The target is an Smr domain-containing protein from the Terrabacteria group, and the binder is a nanobody (VHH) of 125 residues.

Target sequence: MYRVDLHLKGETTESALYHLKQAIALSRKQHEKVLCAIVGYGSRGGTHKIQTAVLQELAVLKEKKQVKDYIIGSDMDLFSPRYQQLKGKEWIPEEVKRAKNPGEVIIIL

Starting nanobody: QVQLVESGGGLVQAGGSLRLSCAASGRTSSLAATGWFRQAPGKEREFVAAINLRGGSTYYADSVKGRFTISRDNAKNTVYLQMNSLKPEDTAVYYCAARTIPFIPYDDRNVYDYWGQGTQVTVSS

Modelled complex:
């Protein structure tokens, strides 16, 4: 599973979205099924701007069928309706599911 | 759009030192990481070291940790690999590689966009 760091020091939302789209394209070229985007570990509730922008872009990409699905790491709970509806969850590594990292967005390609 | 040129290779006795340079030209401001890989005859290209060009974090293969140091000079758009305590098993062609995408981990050669032509390092016993 590839990981892309979108919350580097000084990263703007525009730059993060550019890197996200490039990472999706390269991951698909390499036949990867899952991509992890690191959007922040905010001690005060996360890096809201980058996470919000990434989720908004992924919603657009999913509507265009350019990604299959996506989920915030903290929603990887067997009793979560979002997780139960997630397409392609069988491809997510078990250690990632158990970590439930709120600073990550898991993208199904 | 980015060209990488390695230099500093050569023949050295075991226990000796070499410093490799990787000079980048073109649209170098887009680079997120630079790394070194090596390939011995009959072997696959393997990871040696990488540096995150934004934060300066460094990464090393276990086989070179403690002996090799990767560093950079931003003014010259150049990344260096200082190789100390060289062993015959370090003999290989060393390749500089760079990428624009801030992927983790740094040791997957498939995520590097640009490659140099390589420089030969030969360590005699």
């Amino acid at each position: 599973m590839y990981r892309v760091d979108l919350h580097l020091k000084g990263e703007t939302t525009e730059s993060a979205l550019y890197h996200l789209k490039q990472a999706i394209a390269l991951s698909r070229k390499q036949h990867e099924k899952v991509l992890c985007a690191i959007v922040g570990y905010g001690s005060r509730g996360g890096t809201h701007k980058i996470q919000t922008a990434v989720l908004q872009e992924l919603a657009v990409l999913k509507e265009k069928k350019q990604v299959k699905d996506y989920i915030i790491g903290s929603d990887m709970d067997l009793f979560s309706p979002r997780y139960q509806q997630l397409k392609g969850k069988e491809w997510i590594p078990e250690e990632v599911k158990r970590a439930k990292n709120p600073g990550e967005v898991i993208i199904i390609l | 759009q980015v060209q990488l040129v390695e230099s500093g290779g050569g023949l050295v006795q075991a226990g000796g030192s070499l410093r490799l340079s990787c000079a980048a030209s073109g649209r170098t401001s887009s680079l997120a990481a630079t790394g070194w890989f090596r390939q011995a005859p009959g072997k696959e290209r393997e990871f040696v070291a990488a540096i995150n060009l934004r934060g300066g974090s460094t990464y090393y293969a276990d086989s070179v940790k403690g002996r090799f140091t990767i560093s950079r000079d931003n003014a010259k758009n150049t990344v260096y690999l200082q190789m100390n305590s060289l062993k015959p098993e370090d003999t290989a062609v060393y390749y500089c590689a760079a990428r624009t995408i801030p992927f983790i981990p740094y040791d997957d050669r498939n995520v590097y966009d640009y490659w140099g032509q390589g420089t030969q390092v030969t360590v005699s016993s």

The site considered here takes in the target's N-terminal stretch from Met1 to Glu11, including a short strand at Arg3 to Asp5. Nearby are a helical face running from His19 to Gln30 and the strand residues Leu35 and Ile38. Numbering is sequential along each chain and follows no antibody scheme. All structures and binding outcomes here are computed, not measured.

## Variant 1: R54N+P102H+F103V+V111Y

These edits change Arg54 in the binder's CDR2 and Pro102, Phe103 and Val111 in CDR3. The starting design cannot be placed reliably on the target, so their original contacts are unknown. With all four edits, the binder is predicted to hold the target less firmly. Its placement is also uncertain, leaving no contacts to explain the decline, and the start remains the running best.

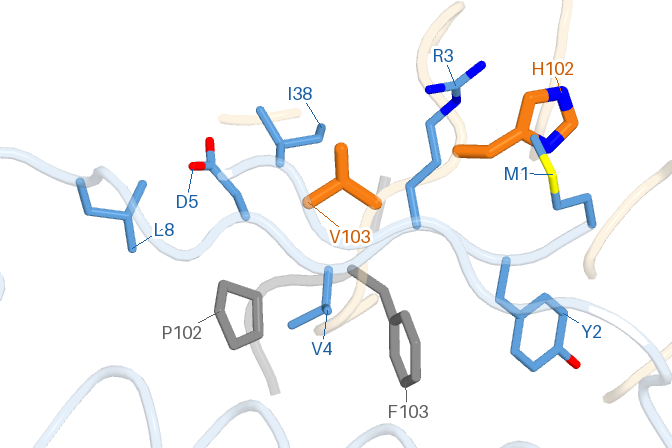
F103V and P102H near target Tyr2, Val4, Asp5 and Leu8, with old side chains gray, new ones orange and target residues blue. Here and below, any dashes link polar atoms that lie close in one sampled model; the discussion ignores those that don't recur across predictions.

## Variant 2: A32V

Binder Ala32, a CDR1 residue with no assignable contacts, becomes valine. In the prediction, this variant seems to bind far more strongly than the running best, and it takes over that role. The binder now has a defined pose, in which Val32 only grazes target Leu8 and His19. So little contact hardly explains the gain; the branched side chain may instead help settle the binding loops.

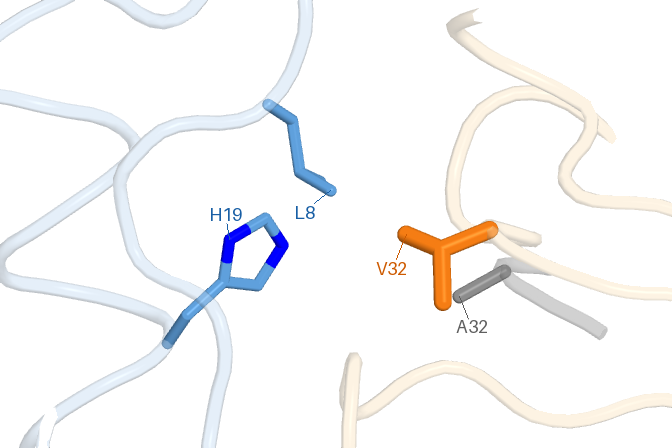
A32V beside target Leu8 and His19.

## Variant 3: P102N

Binder Pro102 rests against target Val4, Asp5, Leu8 and His19, and shares a backbone hydrogen bond with Asp5. Predicted affinity for P102N is severely compromised, and the edit is dropped. Asn102 keeps the hydrogen bond but loses Val4 and His19. Binder Ile101 also leaves target Leu26, although binder Asn110 gains contact with Gln30. Proline probably supplies both a compact nonpolar surface and a constraint on the loop's shape.

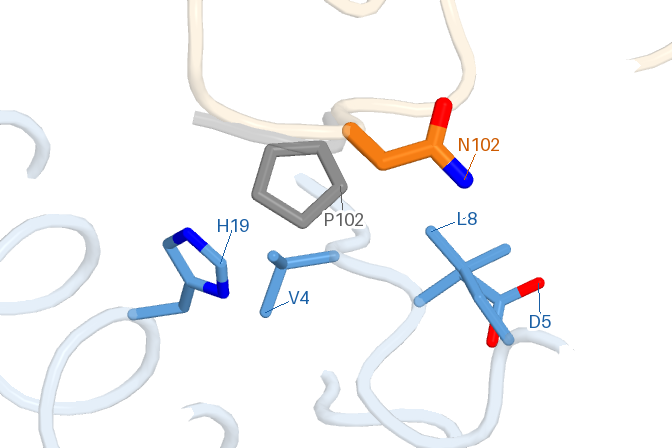
P102N among target Val4, Asp5, Leu8 and His19.

## Variant 4: I101V+P102I+I104W

Pro102 changes along with two CDR3 neighbours: Ile101, which lies on target Gln22, Ala23 and Leu26, and Ile104, which contacts target Asp5 and pairs with the backbone of Arg3. With these edits, the binder is expected to hold the target less firmly, so the running best stays.

The backbone bonds survive. Val101 touches target Val4 and Gln22, Trp104 meets Arg3 and Ile38, and Ile102 misses Val4 and His19. Hydrophobicity alone may not replace proline's shape, though no edit is isolated.

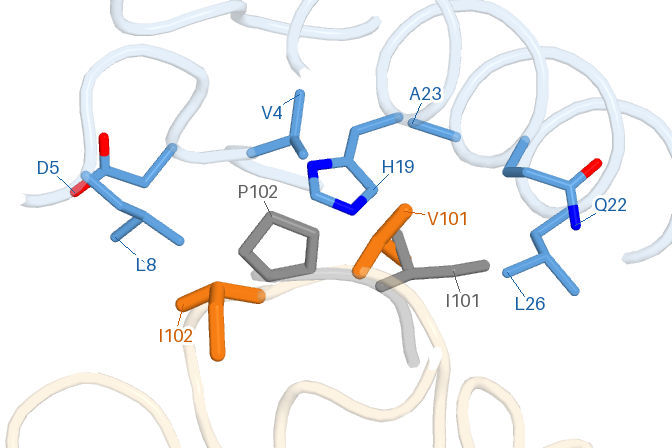
P102I and I101V with target Val4, Leu8, His19, Gln22 and Leu26.

## Variant 5: I101R+P102D+D108A

Charges replace binder Ile101, on the target helix, and Pro102, between strand and helix. Binder Asp108, which brushes target Tyr2, becomes alanine. As modelled, this variant binds far less strongly than the running best and is set aside. No reliable pose remains. One plausible cause is the cost of stripping water from charged groups against a largely nonpolar surface.

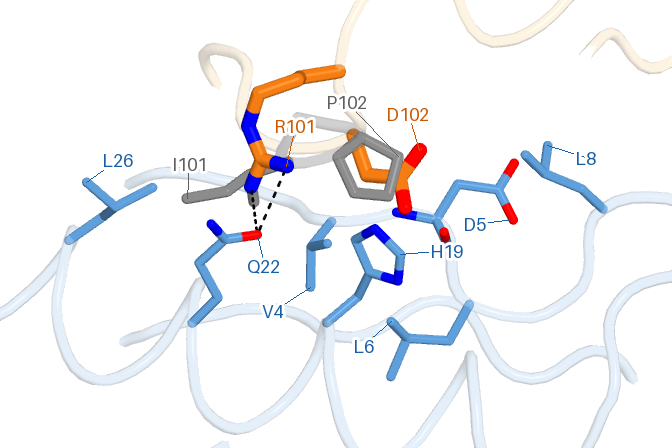
I101R and P102D near target Val4, Asp5, His19, Gln22 and Leu26.

## Variant 6: P102K

Lysine replaces binder Pro102, the residue touching target Val4, Asp5, Leu8 and His19. Computed affinity for P102K falls sharply, and proline stays. The binder can no longer be placed with confidence. Lysine might in principle pair with target Asp5, but a long, flexible, charged chain is probably a poor substitute for the compact ring.

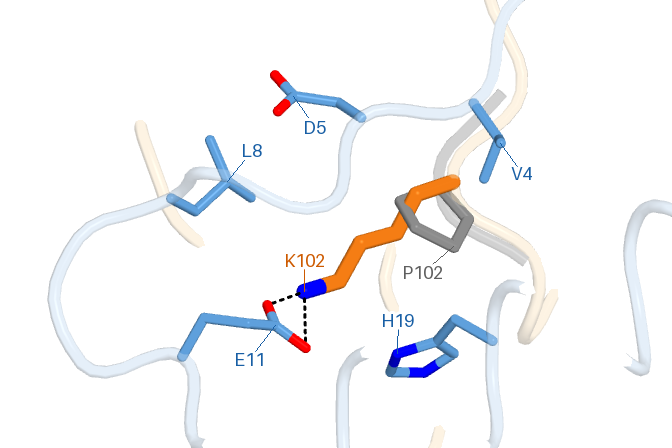
P102K near target Val4, Asp5, Leu8, Glu11 and His19.

## Variant 7: N52I+F103L+D108R

Binder Asn52 in CDR2 skims target Leu8, Phe103 sits against Tyr2, Val4, Ala23 and Leu26, and Asp108 lightly meets Tyr2. With these edits, the binder is predicted to hold the target much more firmly, and all three join A32V in the running best.

Ile52 makes no lasting contact, Leu103 keeps only Tyr2 and Val4, and Arg108 just reaches Tyr2. Elsewhere, binder Pro105 settles on Tyr2 and Asn110 gains a backbone hydrogen bond to target Gln30, while binder Arg54 leaves Leu8. The edited residues' own contacts do not explain the gain, which may come from a shift in CDR3.

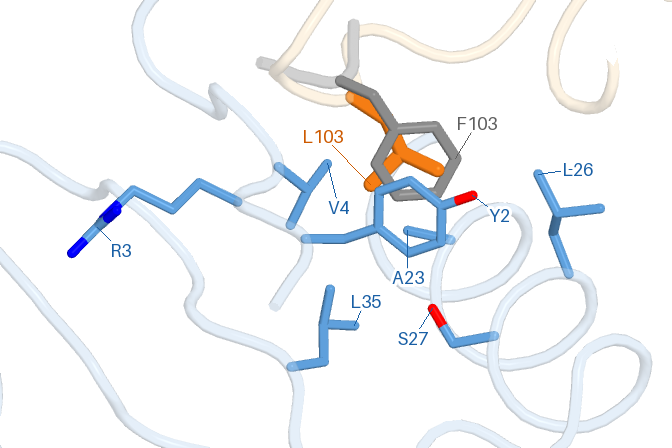
F103L with target Tyr2, Val4, Ala23 and Leu26.

## Variant 8: R108G

Binder Arg108, in marginal contact with target Tyr2, loses its side chain. The R108G variant appears in the model to bind less strongly than the running best, so arginine is retained. Gly108 has no stable contact, and the binder loses both the Pro105 packing on Tyr2 and the Asn110 bond to Gln30. Arginine may therefore support the surrounding loop, which a flexible glycine could loosen.

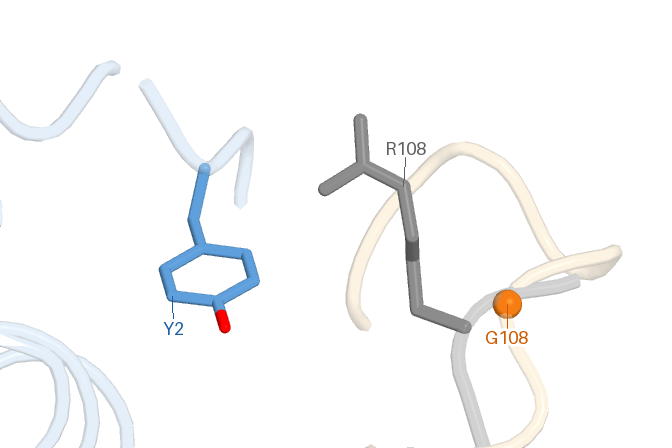
R108G beside target Tyr2.

## Variant 9: I52N+R99Q+L103F+P105N

Binder Ile52 and Arg99 have no persistent target contacts, Leu103 touches target Tyr2 and Val4, and Pro105 lies on Tyr2. The edits at 52 and 103 restore the starting residues. Predicted affinity for the combination is improved, making it the running best.

Phe103 again reaches target Ala23 and Leu26, and Asn105 hydrogen-bonds to the backbone of Met1 and Arg3 while staying on Tyr2. Asn52 and Gln99 form no regular contacts. Binder Arg54 regains Leu8 and forms a salt bridge with target Glu11, and binder Ile104 meets Ile38. The backbone bond from binder Asn110 to Gln30 is lost, as is Val111's packing on Leu26. Fuller packing at 103 and the new bonds at 105 are likely contributors, but their effects cannot be separated.

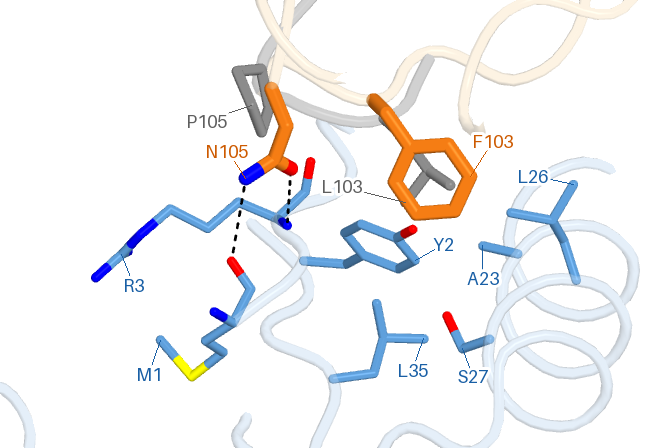
L103F and P105N with target Met1, Tyr2, Arg3, Ala23 and Leu26.

## Variant 10: R54V

Valine replaces binder Arg54, which leans on target Leu8 and pairs with Glu11. With R54V, the binder is expected to hold the target about as firmly, and the running best is unchanged. Val54 keeps the Leu8 contact without the salt bridge. The charge pair apparently adds little, as is common where water competes for both partners.

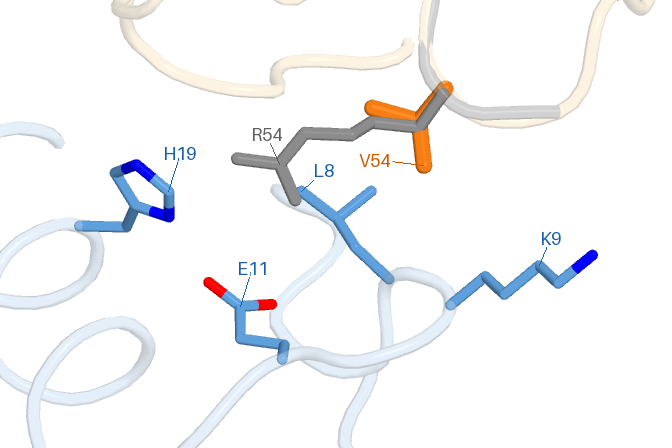
R54V near target Leu8, Lys9, Glu11 and His19.

## Variant 11: I101V

Binder Ile101, lying on target Gln22, Ala23 and Leu26, is shortened by one carbon. The I101V variant is computed to bind about as strongly as the running best, which keeps isoleucine. Val101 holds Gln22 and Ala23 but falls short of Leu26, so that contact seems dispensable here. This also suggests that variant 4 suffered from its other edits, although the background differs.

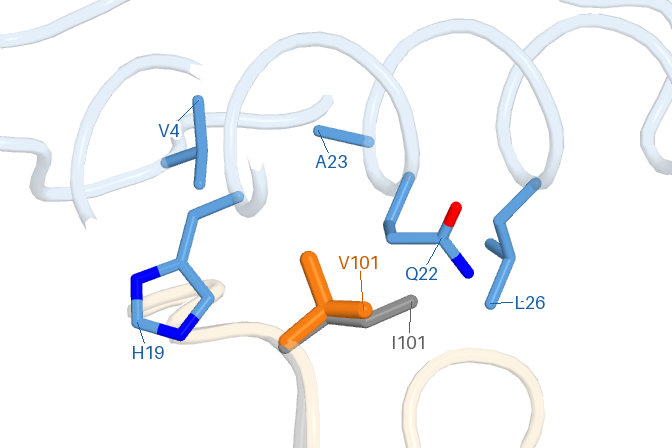
I101V facing target Gln22, Ala23 and Leu26.

## Variant 12: I101P+N105P+R108G

In the running best, Ile101 contacts the target helix, Asn105 bonds to the backbone of target Met1 and Arg3, and both Asn105 and Arg108 rest on Tyr2. Modelled affinity for these edits is heavily compromised, and none is kept.

The binder adopts a different pose, with Pro101 lacking steady contact, Pro105 grazing target Arg3 and Val4, and Gly108 grazing Tyr2. Proline cannot make asparagine's hydrogen bonds, and adding two prolines and a glycine probably reshapes CDR3.

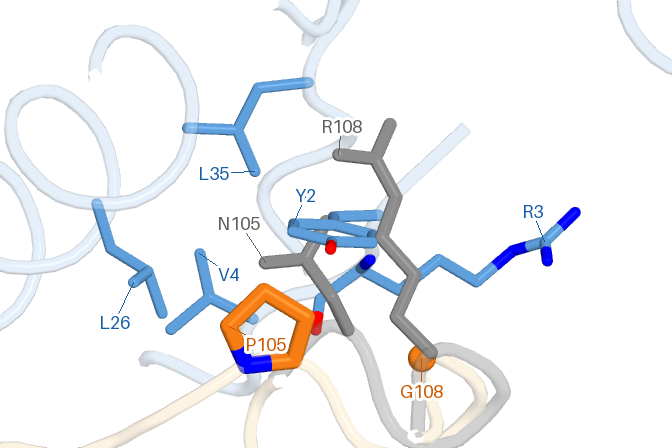
N105P and R108G near target Tyr2, Arg3 and Val4, with the old binder laid onto the new pose.

## Variant 13: R54S+I101L+P102S

Binder Arg54 engages target Leu8 and Glu11, Ile101 lies along the helix, and Pro102 touches Val4, Leu8 and His19 while bonding to Asp5. With these edits, the binder is predicted to hold the target far less firmly, and the running best stands.

Ser54 only brushes target Lys9, and Leu101 loses Ala23. Ser102 adds a hydrogen bond to the Asp5 backbone but gives up Val4 and His19, as asparagine and isoleucine do. That recurring loss points to position 102, though the other edits may contribute.

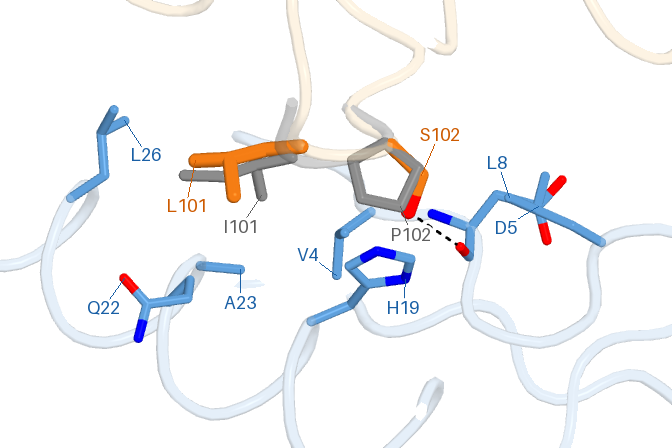
P102S and I101L with target Val4, Asp5, His19, Gln22 and Ala23.

## Variant 14: V32L+F103Y+R108Y

Binder Val32 lightly touches target Leu8, Phe103 spans Tyr2, Val4, Ala23 and Leu26, and Arg108 lies against Tyr2. In the prediction, this variant binds much less strongly than the running best and is discarded. It has no dependable pose, so contacts offer no explanation. Tyrosine's hydroxyl may suit the nonpolar surroundings of 103 poorly, but either other edit could be responsible.

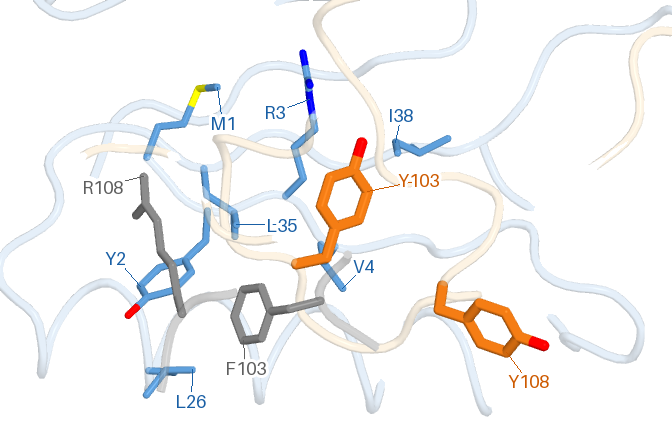
F103Y and R108Y near target Tyr2, Val4, Leu26 and Leu35.

## Variant 15: F103W+I104G+N110S

Binder Phe103 bridges the target's strand and helix, Ile104 contacts Arg3 and Ile38, and Asn110 touches and hydrogen-bonds to Gln30. Expected affinity for this set is greatly reduced, and it is not carried forward.

Trp103 keeps phenylalanine's partners and adds target Arg3 and Leu35. Gly104 retains only the backbone bond to Arg3, Ser110 trades Gln30 for a faint contact with Tyr2, and binder Arg54 leaves Leu8. Lost packing, a looser backbone or crowding by tryptophan could each outweigh the wider contact at 103.

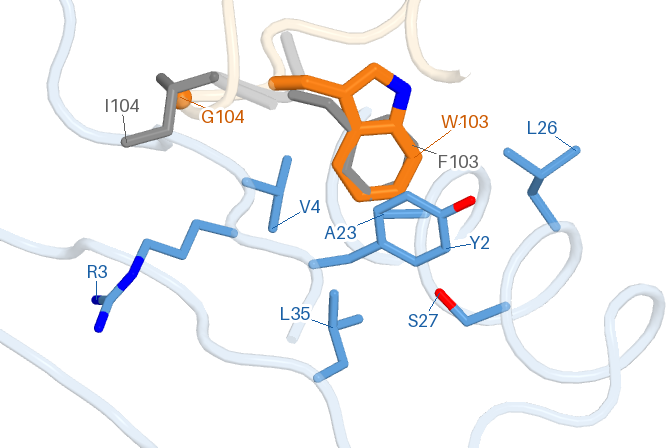
F103W and I104G with target Tyr2, Arg3, Val4, Leu26 and Leu35.

## Variant 16: F103L+N105K+N110I

The edits replace binder Phe103, between target strand and helix, Asn105, bonded to Met1 and Arg3, and Asn110, bonded to Gln30. With them, the binder is computed to hold the target far less firmly, so the running best is kept.

Leu103 misses target Ala23, Lys105 keeps only Tyr2, and Ile110 has no lasting contact. Binder Arg54, Ile104 and Arg108 also lose their packing on Leu8, Ile38 and Tyr2, respectively. Since Leu103 is part of the gain in variant 7, the lost asparagine hydrogen bonds are the likelier cause.

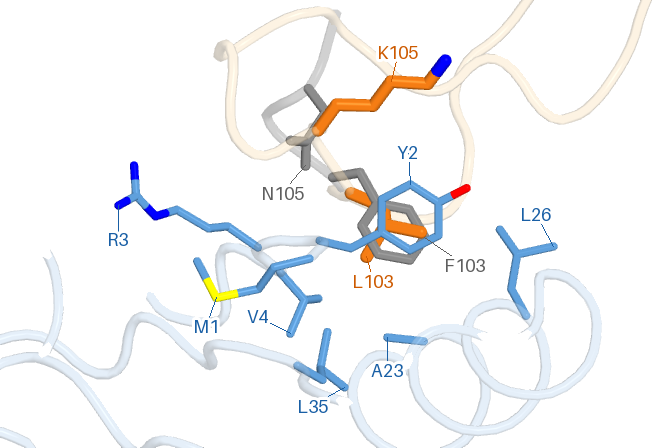
F103L and N105K with target Met1, Tyr2, Arg3, Ala23 and Leu26.

## The overall best design

Variant 9 is the overall best. It differs from the start by A32V+R99Q+P105N+D108R and is predicted to bind far more strongly, through a confidently modelled interface.

Final nanobody: QVQLVESGGGLVQAGGSLRLSCAASGRTSSLVATGWFRQAPGKEREFVAAINLRGGSTYYADSVKGRFTISRDNAKNTVYLQMNSLKPEDTAVYYCAAQTIPFINYDRRNVYDYWGQGTQVTVSS

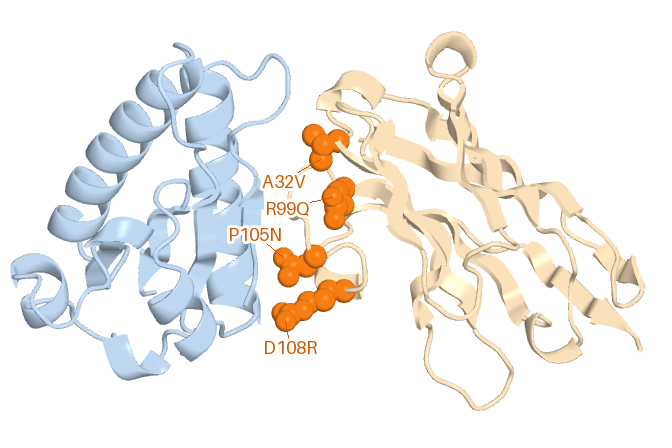
The final complex, with the target pale blue, the binder pale orange and side chains that differ from the start as orange spheres.

## What the target wants from a binder

The predictions favor a CDR3 that pairs with the target's N-terminal strand, through backbone bonds from binder 102 to Asp5 and from 104 to Arg3, while laying nonpolar side chains between that strand and the helix. Binder Pro102 is the clearest preference, since every variant replacing it fares worse. Position 101 accepts isoleucine or valine. Phenylalanine at 103 and isoleucine at 104 complete the packing, although neither is tested alone.

Around this core, the predictions favor valine over alanine at binder 32 and arginine over glycine at 108, possibly for loop support. Asparagines at 105 and 110 supply hydrogen bonds to the target's N-terminal backbone and Gln30, with evidence only from combined edits. Binder 54 reaches target Leu8 with either arginine or valine, and its salt bridge appears optional.

The predictions argue against charges at 101 and 102, new glycines or prolines in the contacting stretch of CDR3, and combinations that remove the asparagine bonds. Extra bulk or an added hydrogen bond does not rescue predicted binding in variants that also give up existing packing.